Editing a minibinder against a ribonuclease P protein

The target is the ribonuclease P protein component from Actinomycetota.

Target sequence: MIDSIRYRWEFAQLRSDGQYRRSGPIGLRWIRDGELPAPRVAFAIGKGVGNAVQRNRIRRRLRELLRSFDQHEQIVPGRYLFIVSQQATTSSFDDLRTHLSRLIGSE

Starting binder sequence: EEEEEEEELILELIMRAFEEYENIADKFDEKSEDSGDSDSDEDARDDALLDLIILTFLLEELKKEAEGNEEEAEELKEMIDEAYDKFIFVD

Predicted structure:
């Protein structure tokens, strides 16, 4: 199960204490939280990334990939903000999977 | 009297939120127009976007506090709408 980030204090915590990574067109701010029953995620997709259809397509593909990672126990509980750049509109589904796997995988 | 002090604090927060929003929104728009030159530009853009998200949520909270003042609530709504015009935030 993947839950959603909903509150300003959660984004503030990510800003002040979160770790930052980038893989290709996707940035990630995240913080581990073993007290959470499930990962909490949010996506930031600017209008410069594409039109509404393109942005919604990227969101759906990323959510499907995250759901898959969660089903295989490959994503630990915590708060995750995924920040999507323009190059994501030309990335294949497999490329996005590889980028997300690198971002949520252990160092 | 406590009510008056809280009202002044809320007004100060609104003023600071408007100023910060304008500064961050300008930086976000500037980075959009000049994108693609450097990896450090992407980090700065990501930071600006996160700051804009945080401020948008603050504006939403202030809008709830202004529910008895329709003109102030409308001003806050316009700022919130402008923020979402620059990005689509999804959960």
């Amino acid at each position: 199960m993947i839950d959603s980030i909903r509150y300003r204090w959660e984004f503030a915590q990510l800003r002040s204490d979160g770790q930052y990574r980038r893989s290709g067109p996707i940035g990630l701010r995240w913080i581990r939280d073993g007290e959470l029953p499930a990962p909490r995620v949010a996506f930031a997709i600017g209008k410069g990334v594409g039109n509404a259809v393109q942005r919604n397509r990227i969101r759906r593909r990323l959510r499907e990939l995250l759901r898959s990672f969660d089903q295989h126990e490959q994503i630990v509980p915590g708060r995750y903000l995924f920040i999507v750049s323009q190059q994501a509109t030309t990335s294949s589904f497999d490329d996005l999977r590889t980028h997300l796997s690198r971002l949520i995988g252990s160092e | 009297e406590e009510e008056e002090e809280e009202e002044e604090l809320i007004l100060e927060l609104i003023m600071r939120a408007f100023e910060e929003y304008e500064n961050i929104a300008d930086k976000f728009d500037e980075k959009s127009e000049d994108s693609g030159d450097s990896d450090s530009d992407e980090d700065a853009r990501d930071d600006a976007l996160l700051d804009l998200i945080i401020l948008t949520f603050l504006l939403e909270e202030l809008k709830k506090e202004a529910e008895g003042n329709e003109e102030e609530a409308e001003e806050l709504k316009e700022m919130i709408d402008e923020a979402y015009d620059k990005f689509i935030f999804v959960d």

Nothing here rests on measurement: every structure and every effect on binding is a prediction.

1. Binder L50, on helix 2, sits against target F11, R15, R29 and L81. Binder V90, on the terminal strand, pairs backbones with target F43 and touches target R59. What does L50F/V90Y do? Result: Predicted binding is much weaker, and the starting binder remains the working design. No reliable complex emerges, so crowding by the larger rings is only a guess.

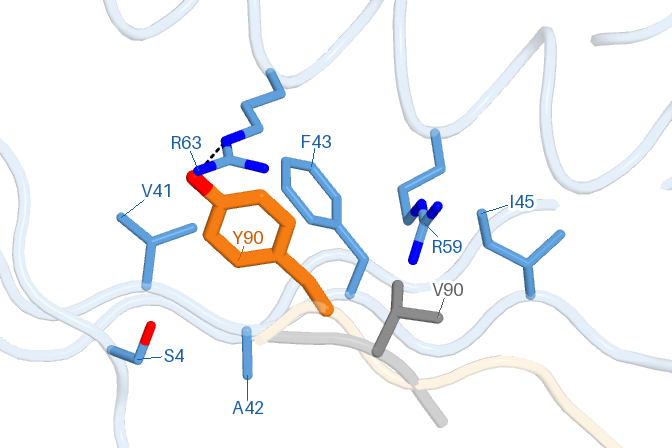
V90Y near target F43, R59 and R63, with the old side chain gray, the new one orange and target residues blue. The close-ups each come from a single predicted structure, whose polar contacts are dashed; the text counts only contacts that most of the models share.

2. Binder E42 forms a salt bridge with target R22, binder L58 touches target R8, and binder F89 rests on target F11 and A42. How does E42L/L58Y/F89D fare? Result: Predicted affinity increases, and all three edits enter the working design. Binder L42 and Y58 still touch their respective arginines. Binder D89 forms salt bridges with target R55 and R59 and takes over binder I88's backbone bond to target I45, while two links to target K47 disappear. The strand seems to realign, placing an acid in a basic patch, though no edit is tested alone.

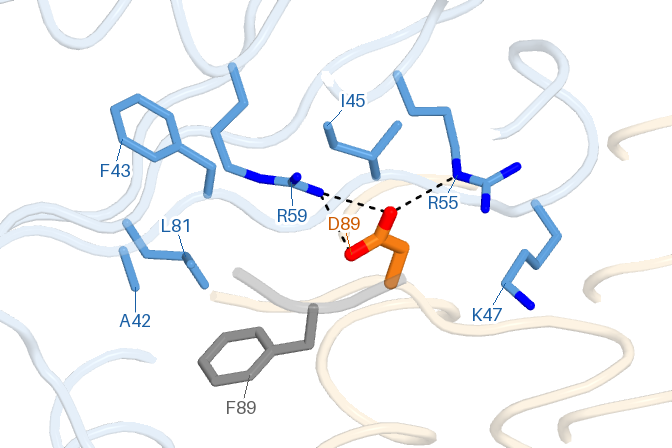
F89D with target A42, I45, R55 and R59.

3. Binder D46 hydrogen-bonds to target Y20, pairs with target R22 and touches target I83. Binder I54 nestles among target R8, F11, A12 and R15, and binder E61 pairs with that same R8. What follows from D46E/I54V/E61M? Result: The variant is far less likely to bind, by the model, and is dropped. It has no dependable placement, but a longer acid, a smaller hydrophobic group and a lost charge could each contribute.

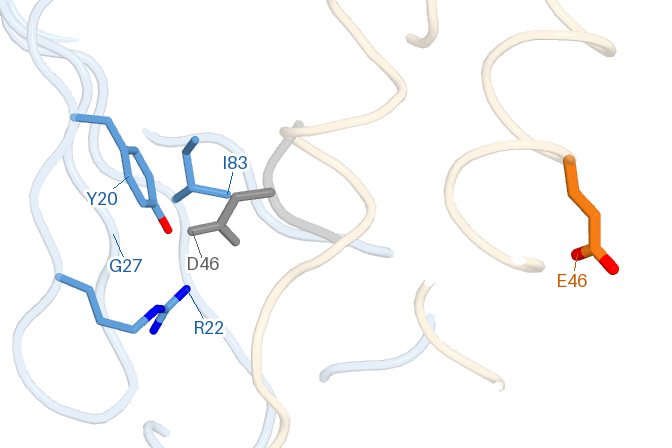
D46E laid onto the earlier design's pose, beside target Y20, R22 and I83.

4. Binder F28, on helix 1, only grazes target G46, while binder I54 contacts target R8, F11, A12 and R15. What is the effect of F28D/I54L? Result: The pair is predicted to weaken binding greatly and is set aside. With no trustworthy complex, the cause is uncertain: aspartate may unsettle the binder's fold, or leucine may fit less well than isoleucine.

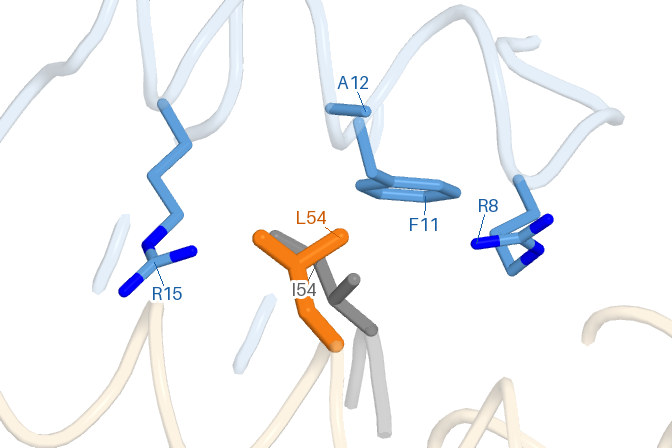
I54L among target R8, F11, A12 and R15.

5. Binder D43 hydrogen-bonds to target Y20 and pairs with target R22. Binder F87, on helix 3, shares a backbone bond with target K47. What happens with D43K/F87R? Result: Predicted binding is much stronger, and both edits join the working design. Binder R87 keeps the backbone bond, and binder K43 touches target Y20 but lies near the like-charged target R29. Binder D47 gains a salt bridge with target R15, which may help, although the contacts do not explain so large a gain.

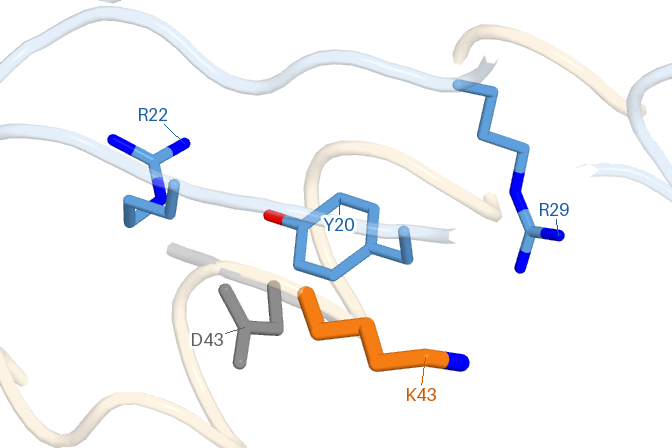
D43K beside target Y20, R22 and R29.

6. Binder S32 and E74 make no lasting target contact. Binder D91 pairs backbones with target F43 and forms salt bridges with target R59 and R63. What does S32M/E74K/D91N bring? Result: The edits are predicted to boost binding and are carried forward. Binder M32 and K74 stay off the interface. Binder N91 gives up the salt bridges but touches target A42 and makes hydrogen bonds with target I5, F43, R59 and R63. Better anchoring of the chain's end is plausible, though the other edits could act indirectly.

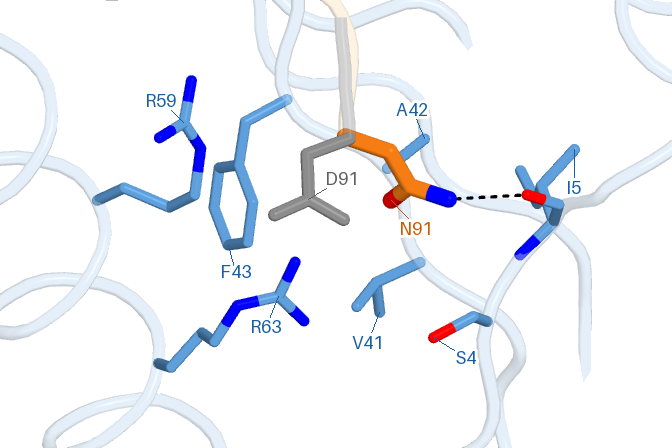
D91N with target I5, A42, F43, R59 and R63.

7. Binder D51 forms a salt bridge with target R15, which binder I54 also touches, and binder I88 brushes target I45 and K47. How does D51I/I54V/I88L compare? Result: Predicted affinity decreases, so the working design stands. Binder L88 remains peripheral. Target R15 touches binder I51 but loses contact with binder position 54 and its salt bridges to binder positions 47 and 51. Leaving this arginine without those acidic partners probably contributes.

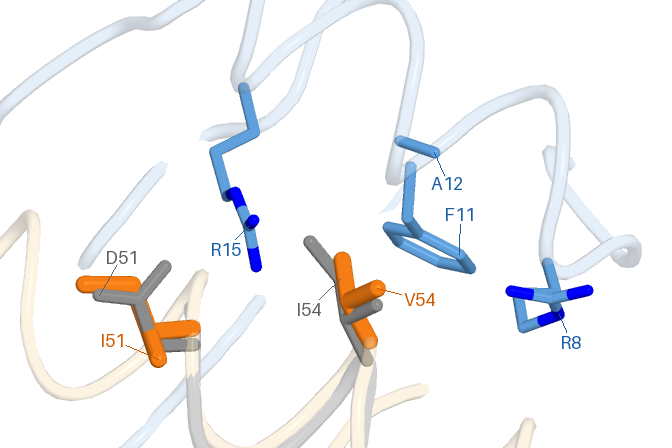
I54V and D51I near target R8, F11, A12 and R15.

8. Binder D46 engages target Y20, R22 and I83, while binder L49 lies along target A44, I45 and G46. What comes of D46S/L49I? Result: By the model, this variant is less likely to bind, and it is not kept. Binder S46 hydrogen-bonds to target R29 but cannot replace the salt bridge to target R22, and binder I49 hardly reaches the target. Either loss could be responsible.

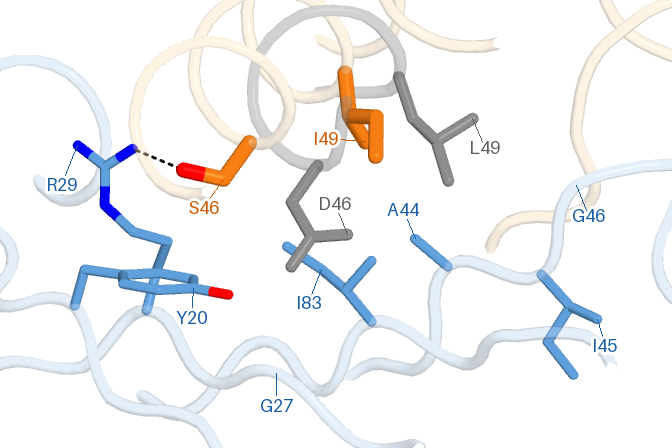
D46S and L49I with target Y20, R29, A44 and I83.

9. Binder L49 covers target A44, I45 and G46, binder R87 bonds to the backbone of target K47, and binder V90 now touches target F11. What does the polar set L49Q/R87T/V90T do? Result: Predicted affinity decreases sharply, and the edits are discarded. Binder Q49 retains only target A44, binder T87 disengages, and binder T90 makes only glancing contact. Binder D89 also loses its backbone bond to target I45, suggesting that the terminal strand loosens.

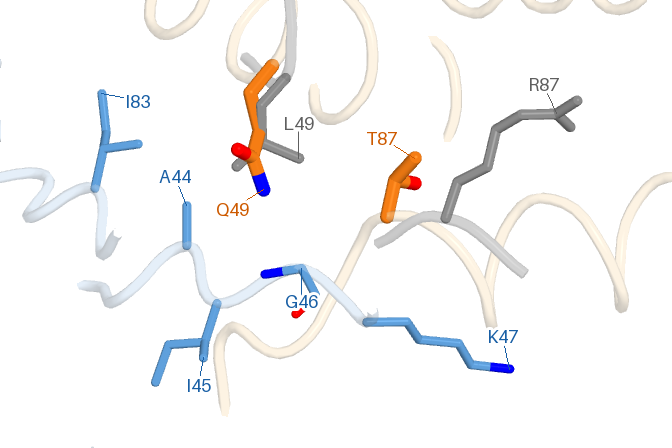
L49Q and R87T along target A44, I45, G46 and K47.

10. Binder D46 bonds with target Y20 and R22, binder R87 with target K47, and binder N91 with target I5, F43, R59 and R63. Where does D46F/R87Y/N91D lead? Result: Predicted binding is far weaker, leaving the working design unchanged. Binder F46 spreads over target Y20, G27, L28, R29 and I83 without polar bonds. Binder Y87 switches its backbone bond to target I45, and binder D91 lets go. The broader packing apparently cannot repay the lost anchors.

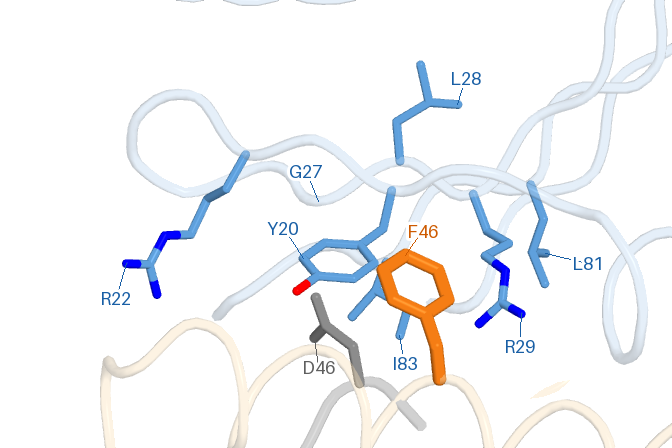
D46F with target Y20, R22, G27, L28, R29 and I83.

11. Binder D46 pairs with target R22, binder F57 leans on target R8 and F11, and binder D85 skims target K47. What is predicted for D46I/F57H/D85K? Result: The set is predicted to diminish binding greatly and is dropped. Binder I46 packs but makes no polar bonds, while binder H57 and K85 add hydrogen bonds with target R6 and K47, respectively. Losing the acid at 46 or the phenyl ring at 57 may outweigh those additions.

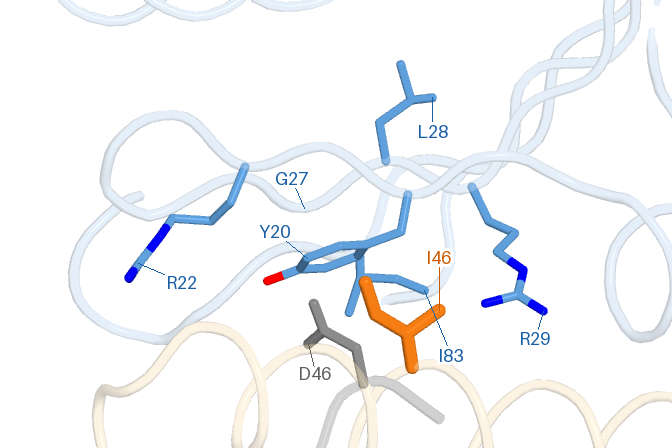
D46I beside target Y20, R22, G27, R29 and I83.

12. Binder D85 and K86 lightly touch target K47, while binder D89 bonds to the backbone of target I45 and pairs with target R55 and R59. How does D85Y/K86Q/D89N perform? Result: The model makes binding much less likely, so the working design stays. Binder Y85 gains a backbone hydrogen bond with target K47, and binder Q86 remains marginal. Binder N89 keeps its backbone bond but loses both salt bridges. Since asparagine resembles aspartate in shape, the missing charge is the likeliest cause.

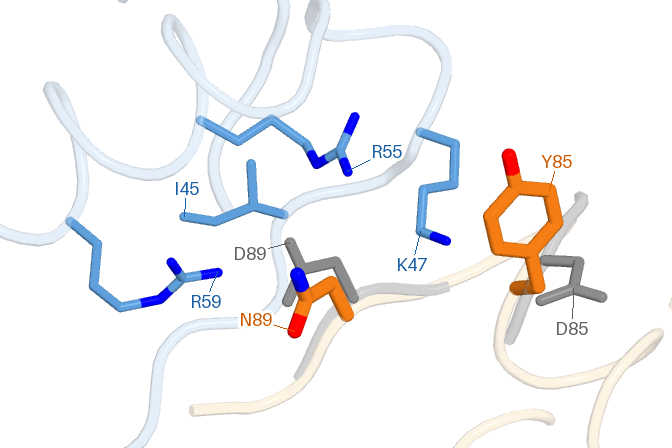
D89N and D85Y near target I45, K47, R55 and R59.

13. Binder F57 and V90 both contact target F11, and the former also meets target R8. What does F57H/V90N change? Result: Predicted affinity decreases steeply, and neither edit is retained. Binder H57 keeps both neighbours and bonds to the backbone of target R6, but binder N90 leaves target F11. Binder L49 also slips off target I45 and G46. Polar groups seem a poor exchange for hydrophobic cover around target F11.

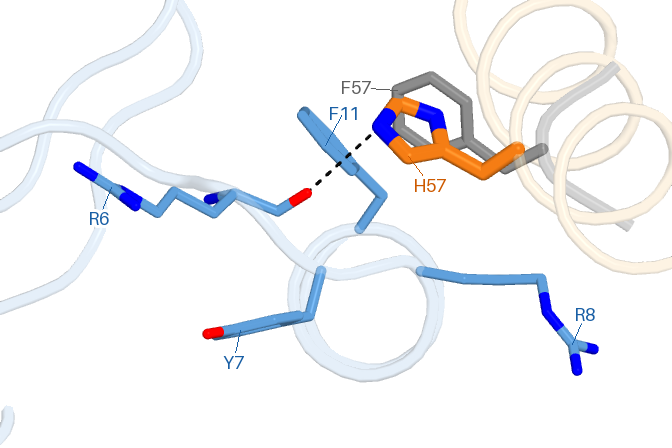
F57H with target R6, Y7, R8 and F11.

14. Binder K43 touches target Y20 near target R15 and R29, binder D46 bonds with target Y20 and R22, and binder L49 spans target A44 to G46. What about K43Y/D46I/L49V? Result: These edits are predicted to weaken binding substantially and are left behind. The binder shifts, with its Y43 and I46 against target Y20 and its V49 on target I83. Salt bridges from binder positions 46 and 47 vanish, which may explain the decline.

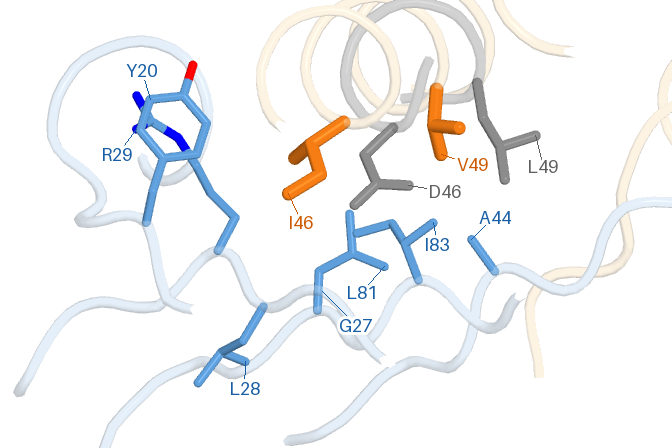
D46I and L49V among target Y20, R29, A44 and I83.

15. Binder L50 sits between target F11, R15 and L81, and binder R87 pairs backbones with target K47. How does the model treat L50W/R87Y? Result: Predicted binding is much weaker, and the working design holds. No credible bound arrangement is found. As with phenylalanine in trial 1, a ring at position 50 may be too bulky, though both trials include a second edit.

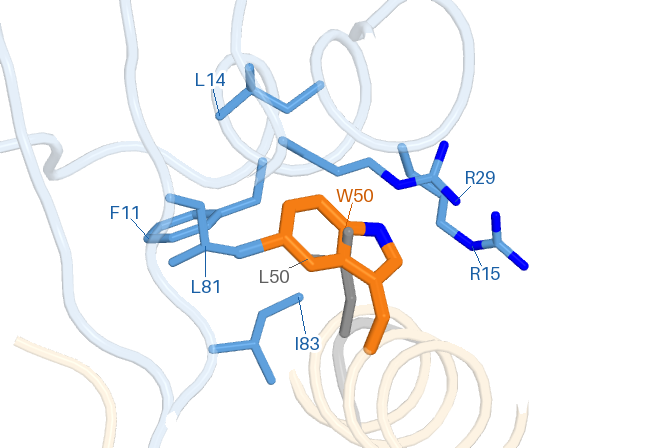
L50W near target F11, L14, R15, R29 and L81.

16. Binder D46 makes polar bonds with target Y20 and R22, and binder F57 lies against target R8 and F11. What follows from D46L/F57T? Result: A large decrease in predicted affinity rules the pair out. Binder L46 touches target Y20, R29 and I83 without those bonds, and binder T57 reaches only target R8. Lost charge pairing and lost aromatic packing are both plausible causes.

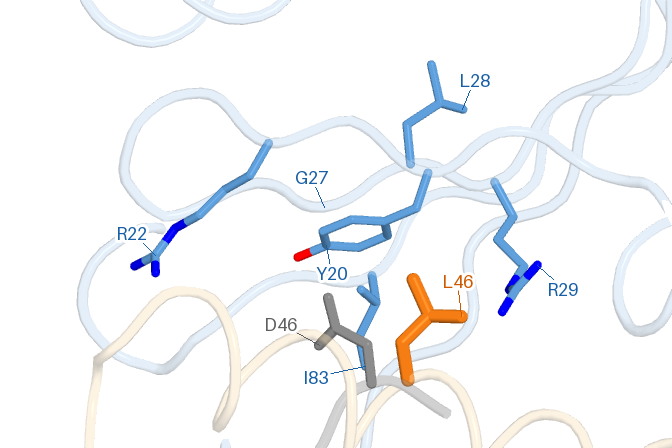
D46L with target Y20, R22, R29 and I83.

17. Binder I54 fills the space by target R8, F11, A12 and R15, whereas binder K86 scarcely meets target K47. What does I54M/K86R yield? Result: The variant is far less likely to bind, by the model, and is not adopted. Binder M54 loses target R8, and binder R86 has no stable partner. Together with the valine and leucine variants, this suggests that isoleucine's shape matters, although none isolates position 54.

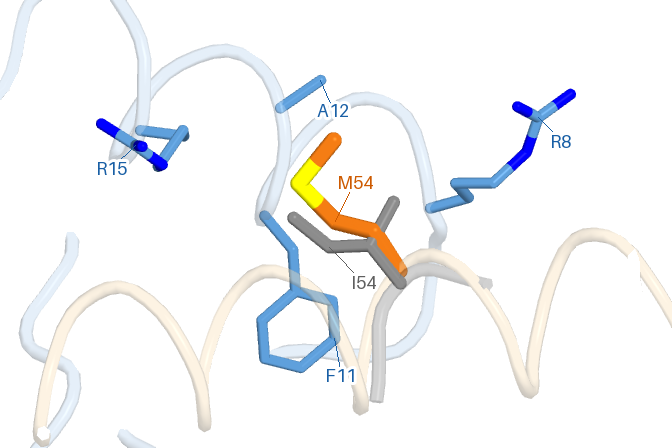
I54M among target R8, F11, A12 and R15.

18. Binder K43 touches target Y20 close to the positive target R15 and R29, and binder L49 rests on target A44, I45 and G46. How does K43E/L49F fare? Result: Predicted binding is about the same, and the working design is kept. Binder E43 forms a salt bridge with target R29, and binder F49 adds target I83 to leucine's contacts. Meanwhile binder R45 nears the like-charged target R22 and binder I53 loses target A44, so gains and losses may cancel.

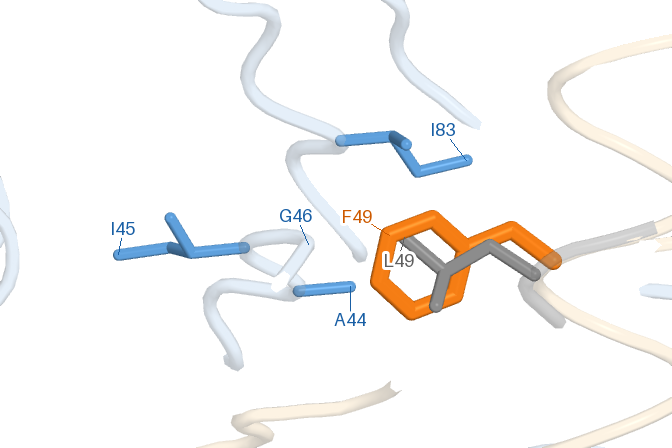
L49F beside target A44, I45, G46 and I83.

19. Binder R87 holds the backbone of target K47, and binder N91 links to target I5, A42, F43, R59 and R63. What is the effect of R87Y/N91Y? Result: The pair is predicted to diminish binding severely and is discarded. Both tyrosines preserve the backbone pairing, but binder Y91 loses the hydrogen bonds with target I5, R59 and R63. A small amide probably suits this site better than a large ring.

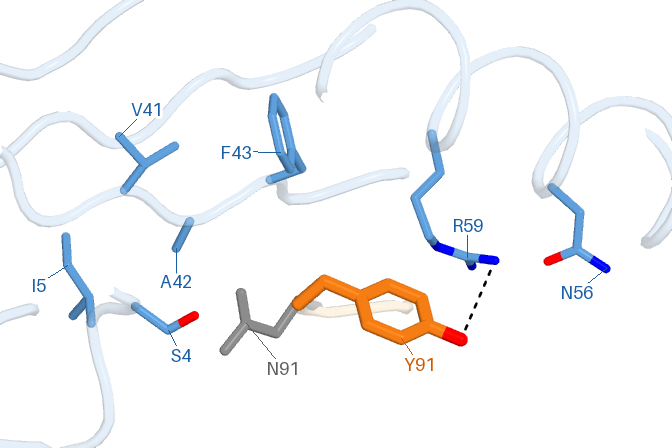
N91Y with target I5, A42, F43 and R59.

The best design overall is the working design from trial 6, which carries S32M/E42L/D43K/L58Y/E74K/F87R/F89D/D91N. Its predicted binding is much stronger than the starting binder's, and its interface is modelled with confidence.

Final binder sequence: EEEEEEEELILELIMRAFEEYENIADKFDEKMEDSGDSDSDLKARDDALLDLIILTFYLEELKKEAEGNEEEAKELKEMIDEAYDKRIDVN

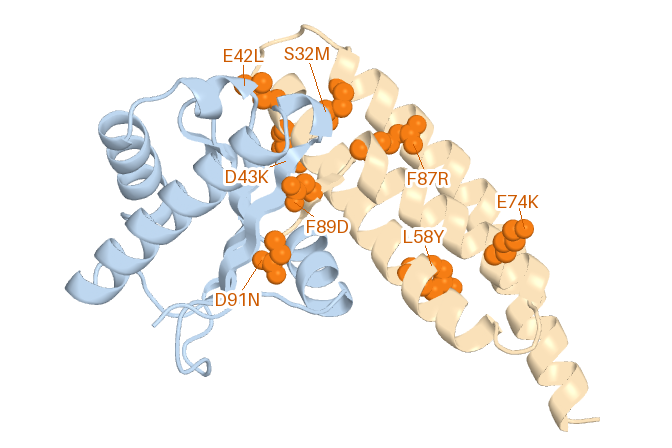
The final complex, with the target pale blue, the binder pale orange and side chains that differ from the start as orange spheres.

The predictions favor a helix that covers target F11 with hydrophobic side chains and meets the surrounding arginines with acids. Binder L50, I53, I54 and F57 supply the cover, and leucine or perhaps phenylalanine at binder 49 lies along target A44 to G46. Binder D46 serves target Y20 and R22, while binder D47, D51 and E61 pair with target R29, R15 and R8. Either charge appears tolerable at binder 43.

They also favor a binder tail that pairs backbones with target F43, I45 and K47, carrying an acid at 89 for target R55 and R59, a small hydrophobic residue at 90 and asparagine at 91. They disfavor replacing binder D46, I54 or F57, placing rings at 50 or 91, making 90 polar, and neutralizing 51 or 89. Because every trial combines edits, each of these preferences is an inference.